Side-chain swaps in a minibinder against an archaeal radical SAM protein

Target, an archaeal radical SAM protein or one domain of it: MFIDVCFPKNNEEEFLRTAERLSIGGLCFVYGGQAMGQIVHGKMPVWSASSGAAKIPGTLFGLVPLSRNISKAGKIVYYYIPAEEKPRFHYPLKEINQVVMKDLKMHGRILGFSFASVLHGSPKDIEKIRFVAGLAEKYKVKTFFASFAASPEELRSEKEMLGAARAMRMKCGIGVPEDFLSADNKNF

Starting binder, 65 residues: REREREREREKRRRLTKKFKENMKEFMEPMMGPGEGDPDHDDEDEAEDFREFLEEFEADSEEVER

Co-folded model of the target and the binder:
């Protein structure tokens, strides 16, 4: 079953309608500090996750960005390329290297890649995603590709995402593996 | 209702066009000499890539219908 990932902004129903038209099998809604919107059950299975270190009430697990705080993250970590901006308060990860990958592998974490970043990304951003995916493959880190959509128009079908992954020579599955969505992350 | 769907379809089309342009530019250096085996299938890769782009656009438009 293709389970996609998105970041709703009080538009969960709009995401569900678009996902239904695209034959997406389920949606994981990720919240970073905003209130959870109303979720209408019945169209497809849904999951709710927290994207931060702090637990958000009503979420079942953490789905956190790849950062230097990986040791505190849940089992699902994702790589997203935001617009290039100067970091202010923390020493950010300057490069993704073998140490990061070995840490992910040792802790049994899965690494997700953002198709929304591919949709918006420059060729350099796409190359960087492919490089990180190649590094994960080298160190046998489990990986997946999902939309990580900030808006419904960034959702794409499984077939479209599979074709893109092949064009980028990424050896990853499409969608979140279902075993990583279990309530085993109830510390969130 | 139909206006909102058309607006969403337009936004989706813009993103698809931008993605295709960026993917073409990303693939150009990979299709040059020195990428792995020099006798390797550079023309076959270019053909596969063109087929992918055609299918990507067609699927997006049909799904929105």
């Amino acid at each position: 079953m293709f389970i996609d990932v998105c970041f709703p902004k009080n538009n969960e129903e709009e995401f569900l309608r678009t996902a239904e038209r695209l034959s997406i099998g389920g949606l994981c809604f990720v919240y970073g500090g905003q209130a959870m919107g109303q979720i209408v059950h019945g169209k497809m299975p849904v999951w709710s996750a927290s994207s931060g270190a702090a637990k958000i009430p009503g979420t079942l697990f953490g789905l956190v960005p790849l950062s230097r705080n990986i040791s505190k993250a849940g089992k699902i970590v994702y790589y997203y390329i935001p617009a290039e901006e100067k970091p202010r308060f923390h020493y950010p990860l300057k490069e993704i290297n073998q140490v990061v990958m070995k840490d992910l592998k040792m802790h049994g974490r899965i690494l997700g890649f953002s198709f929304a970043s591919v949709l918006h990304g420059s060729p350099k951003d796409i190359e960087k995603i492919r490089f990180v995916a190649g590094l994960a493959e080298k160190y046998k880190v489990k990986t997946f590709f999902a939309s990580f959509a900030a808006s419904p128009e960034e959702l794409r079908s499984e077939k479209e995402m599979l074709g893109a992954a092949r064009a980028m020579r990424m050896k990853c599955g499409i969608g979140v593996p279902e075993d990583f969505l279990s309530a085993d992350n109830k510390n969130f | 209702r139909e206006r909102e769907r058309e607006r969403e379809r337009e936004k989706r089309r813009r993103l698809t066009k931008k993605f295709k342009e960026n993917m073409k530019e990303f693939m150009e250096p990979m299709m040059g000499p020195g990428e792995g085996d020099p006798d390797h299938d550079d023309e076959d890769e270019a053909e596969d890539f063109r087929e992918f782009l055609e299918e990507f656009e067609a699927d997006s438009e049909e799904v929105e219908r």

The target site is mostly helical. It mixes nonpolar residues (Leu22, Phe115, Leu119, Pro123, Ala164) with acidic ones (Glu14, Glu153, Glu160) and basic ones (Arg21, Arg156, Arg169). All structures and binding effects here are computed, and none has been tested by experiment.

Each design is made from the current lead, initially the two-helix starting binder. That binder cannot be placed reliably on the target, so its contacts are unknown.

1. It is through p.Glu8Asp + p.Glu25Asp + p.Phe56Tyr, spanning both helices, that the binder is modified, and its predicted affinity falls. Two acids are shortened and a ring gains a hydroxyl, but their effects cannot be separated.

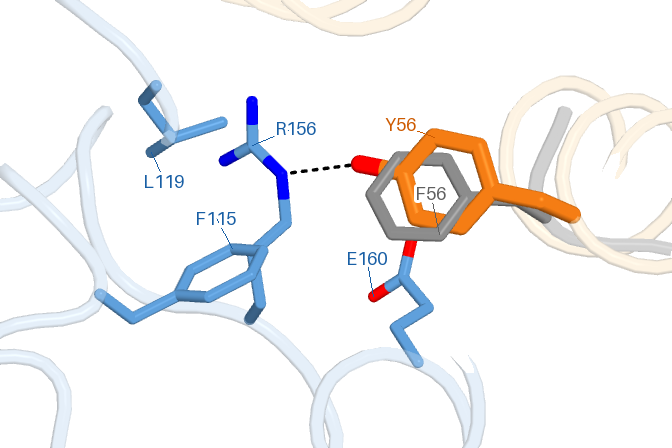
Binder swap p.Phe56Tyr, old side chain gray and new orange, with target Phe115, Leu119, Arg156 and Glu160 in blue. In every panel, a dashed line is a polar contact in that particular model; some don't hold up in repeat predictions, and the text doesn't count them.

2. In the event of p.Arg12His, in helix 1, affinity is expected to decrease. Histidine is shorter than arginine and mostly uncharged, though no contacts are available to explain the loss.

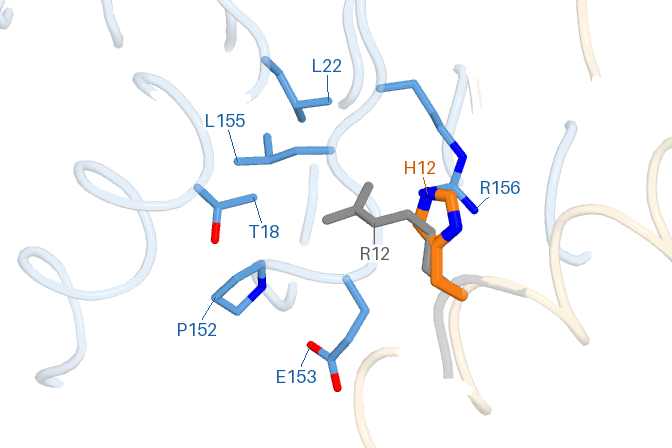
Swap p.Arg12His with target Leu22, Glu153 and Arg156.

3. The prediction for p.Glu55Gly, in helix 2, is essentially unaltered binding, although glycine removes a charge and tends to loosen helices. The swap is not kept.

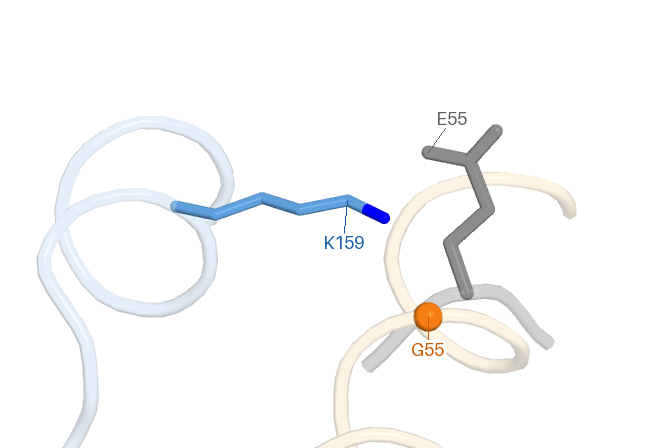
Swap p.Glu55Gly with target Lys159.

4. If p.Phe19Leu + p.Asn22Thr + p.Met30Leu is applied to helix 1, modeled binding stays about flat, and the current lead stands. These aliphatic and hydroxyl-bearing replacements could each be neutral, or their effects could cancel.

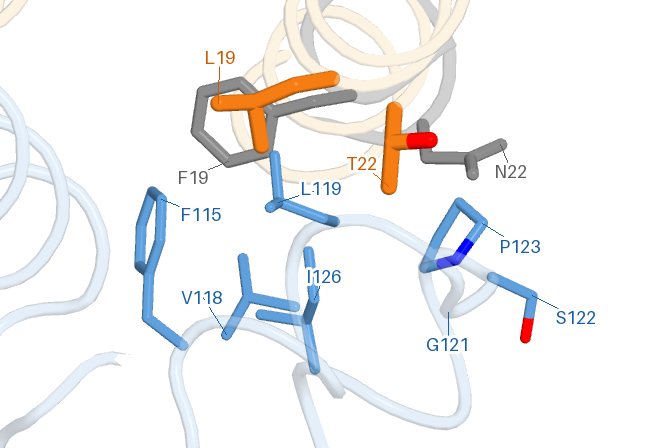
Swaps p.Phe19Leu + p.Asn22Thr with target Phe115, Leu119, Ser122 and Pro123.

5. The p.Phe19Ser + p.Phe52Tyr + p.Ser60Glu variant loses predicted affinity. Both helices become more polar, which may cost nonpolar packing.

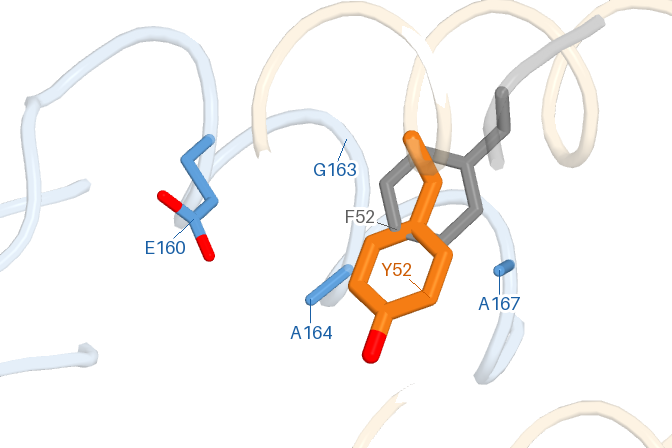
Swap p.Phe52Tyr with target Glu160, Gly163, Ala164 and Ala167.

6. Computed affinity after p.Phe19Ser alone stands below that of the current lead. Trading this helix 1 ring for a small polar group is enough to do harm, suggesting that the position needs nonpolar bulk.

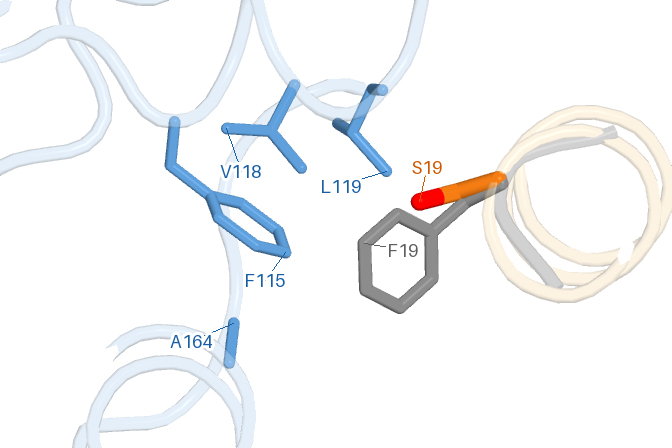
Swap p.Phe19Ser with target Phe115, Val118, Leu119 and Ala164.

7. The binder is modified through p.Arg12Leu + p.Glu25Pro + p.Asp59Ser, and its predicted affinity falls. Proline may disrupt helix 1 because it lacks a backbone amide hydrogen, but the design also removes three charges.

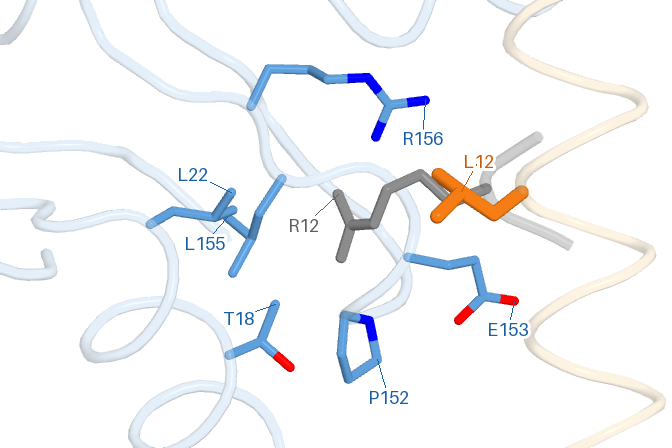
Swap p.Arg12Leu with target Leu22, Glu153 and Arg156.

8. With p.Asn22Tyr, in helix 1, affinity is expected to decrease. A large ring may be a poor fit in place of the small amide.

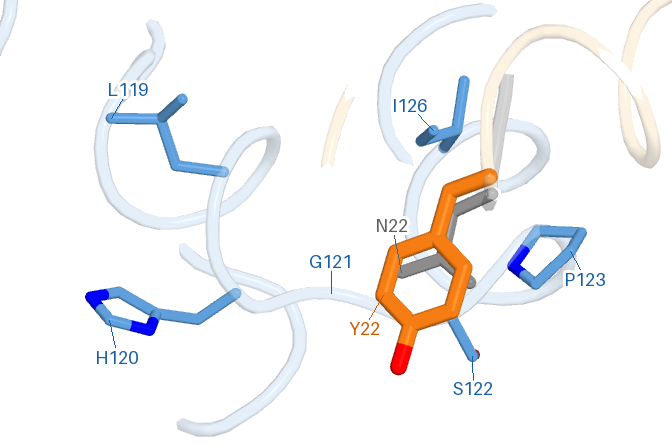
Swap p.Asn22Tyr with target Gly121, Ser122 and Pro123.

9. Modeling p.Phe26Ile + p.Asp59Trp + p.Val63Gly gives roughly unaltered binding. Both helices change considerably in side-chain bulk without net benefit, and the starting binder remains the current lead.

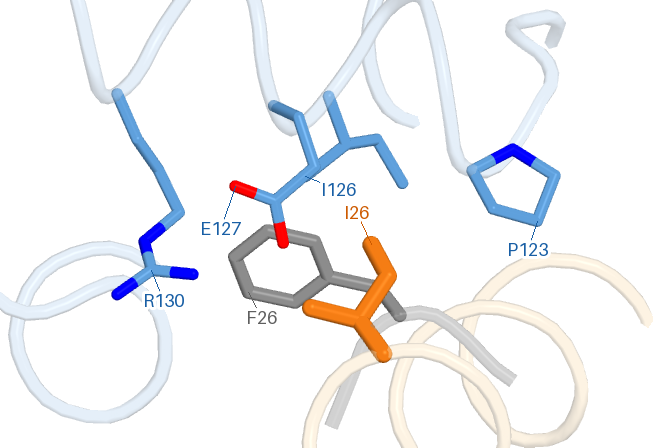
Swap p.Phe26Ile with target Pro123, Ile126 and Arg130.

10. If p.Asn22Thr is applied alone, predicted binding goes up, and this design becomes the current lead. The binder now has a defined placement, with its Thr22 resting against target Ser122 and Pro123. Threonine's compact, methyl-bearing side chain probably fits this junction of loop and helix better than polar asparagine or bulky tyrosine. In design 4, the accompanying swaps apparently masked the benefit.

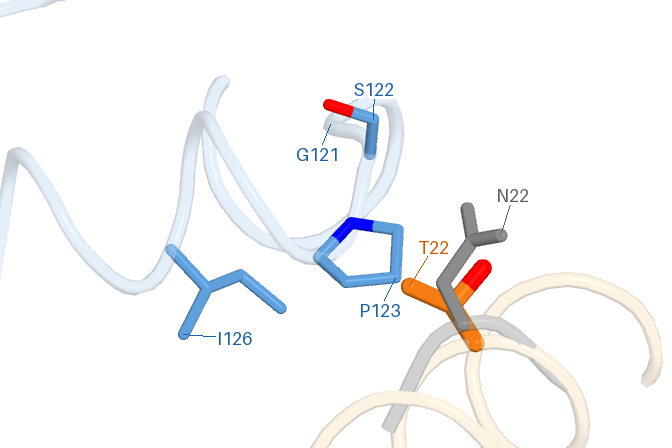
Swap p.Asn22Thr with target Gly121, Ser122, Pro123 and Ile126.

11. The swaps are p.Glu8Arg + p.Met23Phe + p.Asp59Glu. Binder Glu8 hydrogen-bonds to target Thr18, Met23 lies against target Ala167 and Met168, and Asp59 hydrogen-bonds to target Ser157 beside Glu160. The variant loses predicted affinity, and its placement becomes uncertain. The charge reversal, the rigid ring or the longer acid could each disturb the fit.

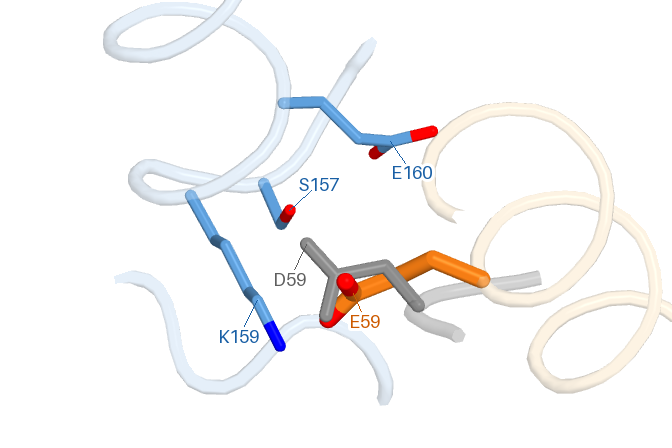
Swap p.Asp59Glu with target Ser157, Lys159 and Glu160.

12. This design carries p.Glu4Gln + p.Arg12Asn + p.Glu25Ser in helix 1. Binder Glu4 has no lasting contact, and Glu25 grazes target Pro123. Binder Arg12 hydrogen-bonds to the backbone of target Pro152 and Leu155 and touches Glu153, but lies near the target's similarly charged Arg156. Computed affinity stands below that of the current lead, with no reliable placement. Asparagine may be too short to replace arginine's contacts, although that swap is not isolated.

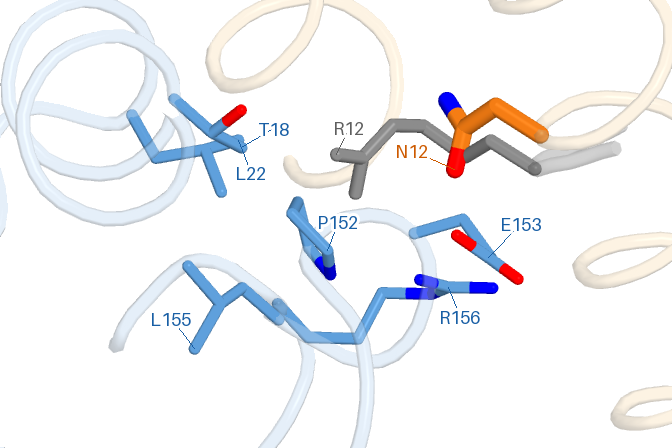
Swap p.Arg12Asn, overlaid on the earlier design's pose, with target Pro152, Glu153, Leu155 and Arg156.

13. In p.Glu4Asp + p.Arg12Phe + p.Phe56Ile, binder Glu4 and Arg12 change along with Phe56, which meets target Phe115, Arg156 and Glu160 from helix 2. Through these swaps predicted affinity rises greatly, and the design becomes the current lead. Binder Phe12 lies against target Leu22, Glu153 and Arg156, Ile56 touches only target Glu160, and Asp4 has no steady partner. Binder Met27 and Phe52 gain contacts with target Ala167 and Glu160 respectively, while binder Phe19 and Met23 lose some packing. A plausible reason for the gain is that the ring at position 12 replaces repulsion from target Arg156 with broad nonpolar contact, which histidine and asparagine would supply poorly. The three swaps nevertheless share the credit.

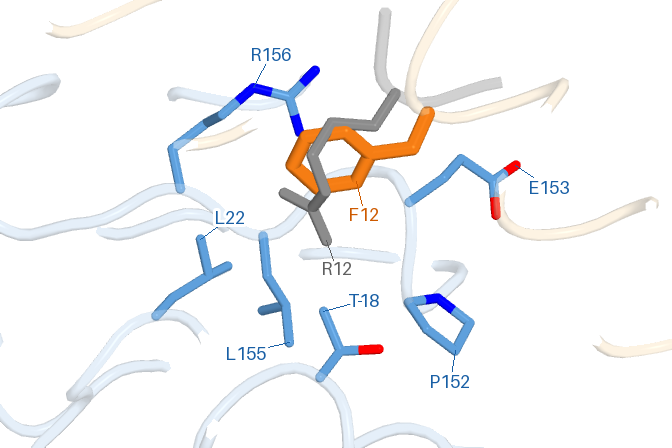
Swap p.Arg12Phe with target Leu22, Glu153 and Arg156.

14. The swap p.Met30Leu replaces a helix 1 methionine that leans on target Arg169. Affinity is expected to stay put, and methionine is retained. Leucine only brushes target Arg130 and Arg169, suggesting a peripheral position. This hints that p.Phe19Leu was the liability in design 4, though the background differs.

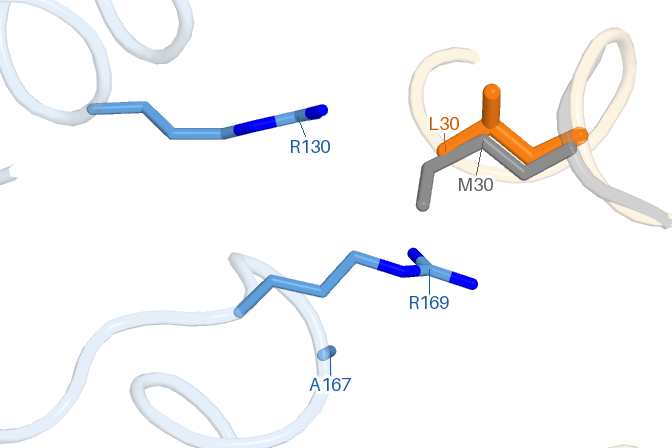
Swap p.Met30Leu with target Arg130, Ala167 and Arg169.

15. Helix 2 receives p.Phe52His + p.Glu55Tyr + p.Asp59Glu. Binder Phe52 covers target Glu160, Gly163, Ala164 and Ala167, and Glu55 touches target Lys159. Binder Asp59 meets target Leu22 and Glu160 and hydrogen-bonds to both side chain and backbone of target Ser157. The prediction is severely impaired binding, with no dependable placement. Histidine may be too polar for the glycine and alanine patch, and glutamate too long for the serine bonds. Both designs containing p.Asp59Glu fare worse, but neither tests it alone.

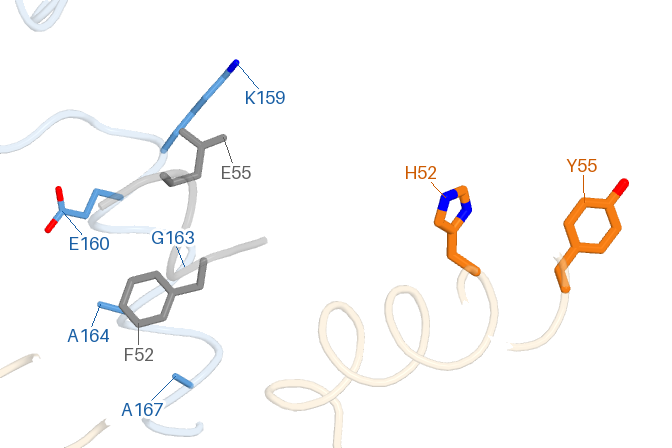
Swaps p.Phe52His + p.Glu55Tyr, overlaid on the earlier design's pose, with target Lys159, Glu160, Gly163 and Ala164.

16. The swaps are p.Glu8Ile + p.Thr16Ser + p.Ile56Ala. Binder Glu8 now sits near another acid, target Glu14, while Thr16 hydrogen-bonds to target Arg156 and Ile56 touches target Glu160. If the swaps are applied, modeled binding goes up, and the design becomes the current lead. Binder Ile8 settles against target Glu14, Pro152 and Glu153. Binder Ser16 and Ala56 keep their predecessors' partners, and Phe19 regains target Ala164, though Phe52 loses target Ala167. Exchanging repulsion for packing at position 8 may explain the gain, but the swap is not isolated, and binder Asp4 now approaches target Glu14.

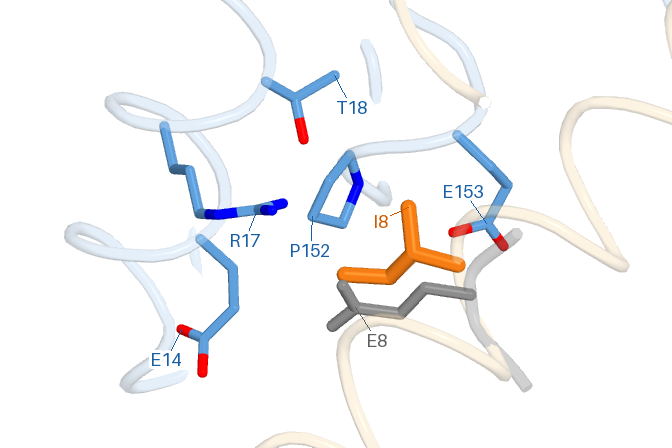
Swap p.Glu8Ile with target Glu14, Pro152 and Glu153.

17. The swap p.Lys11Ala shortens a helix 1 residue that rests on target Glu153. The variant keeps about the same predicted affinity and is not adopted. Alanine still touches that glutamate, so lysine's charge and reach seem to add little.

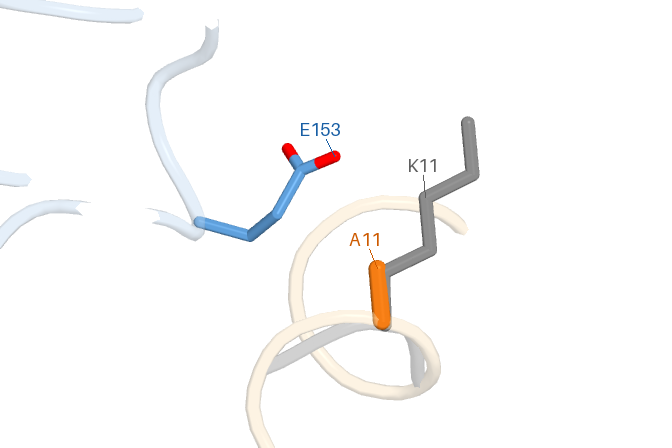
Swap p.Lys11Ala with target Glu153.

Design 16 is the best overall, with a confidently modeled interface and far better predicted binding than the start. It carries p.Glu4Asp + p.Glu8Ile + p.Arg12Phe + p.Thr16Ser + p.Asn22Thr + p.Phe56Ala.

Final binder: RERDRERIREKFRRLSKKFKETMKEFMEPMMGPGEGDPDHDDEDEAEDFREFLEEAEADSEEVER

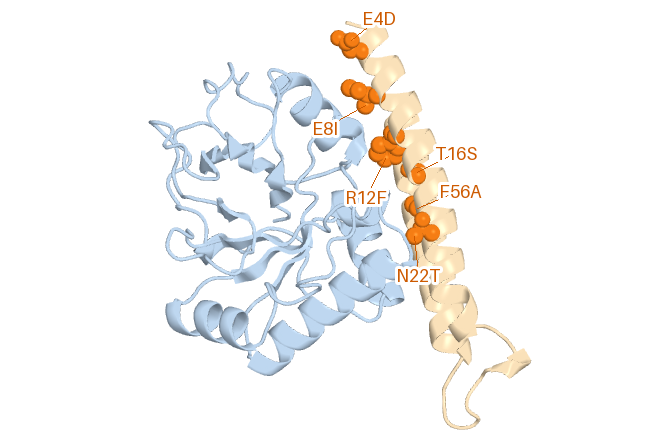
The final complex, target pale blue and binder pale orange, with side chains that differ from the start as orange spheres.

Against this target, the predictions favor a largely nonpolar face on helix 1. Binder Ile8 and Phe12 pack around target Glu153, Leu15 and Phe19 around target Leu119, and Phe26 and a compact Thr22 against target Pro123. A small hydroxyl side chain at binder position 16 bonds to target Arg156. On helix 2, the favored design sets Phe52 over target Gly163 and Ala164 and a short acid, Asp59, at target Ser157. Binder Glu45 and Asp48, never varied, form salt bridges with target Arg169, and alanine appears sufficient at binder positions 11 and 56.

Single swaps in the starting binder argue against histidine at 12, serine at 19 and tyrosine at 22. Less certainly, because the swaps come in groups, the predictions disfavor a polar ring at 52, a longer acid at 59, and charges at 8 and 12 that match those of target Glu14 and Arg156.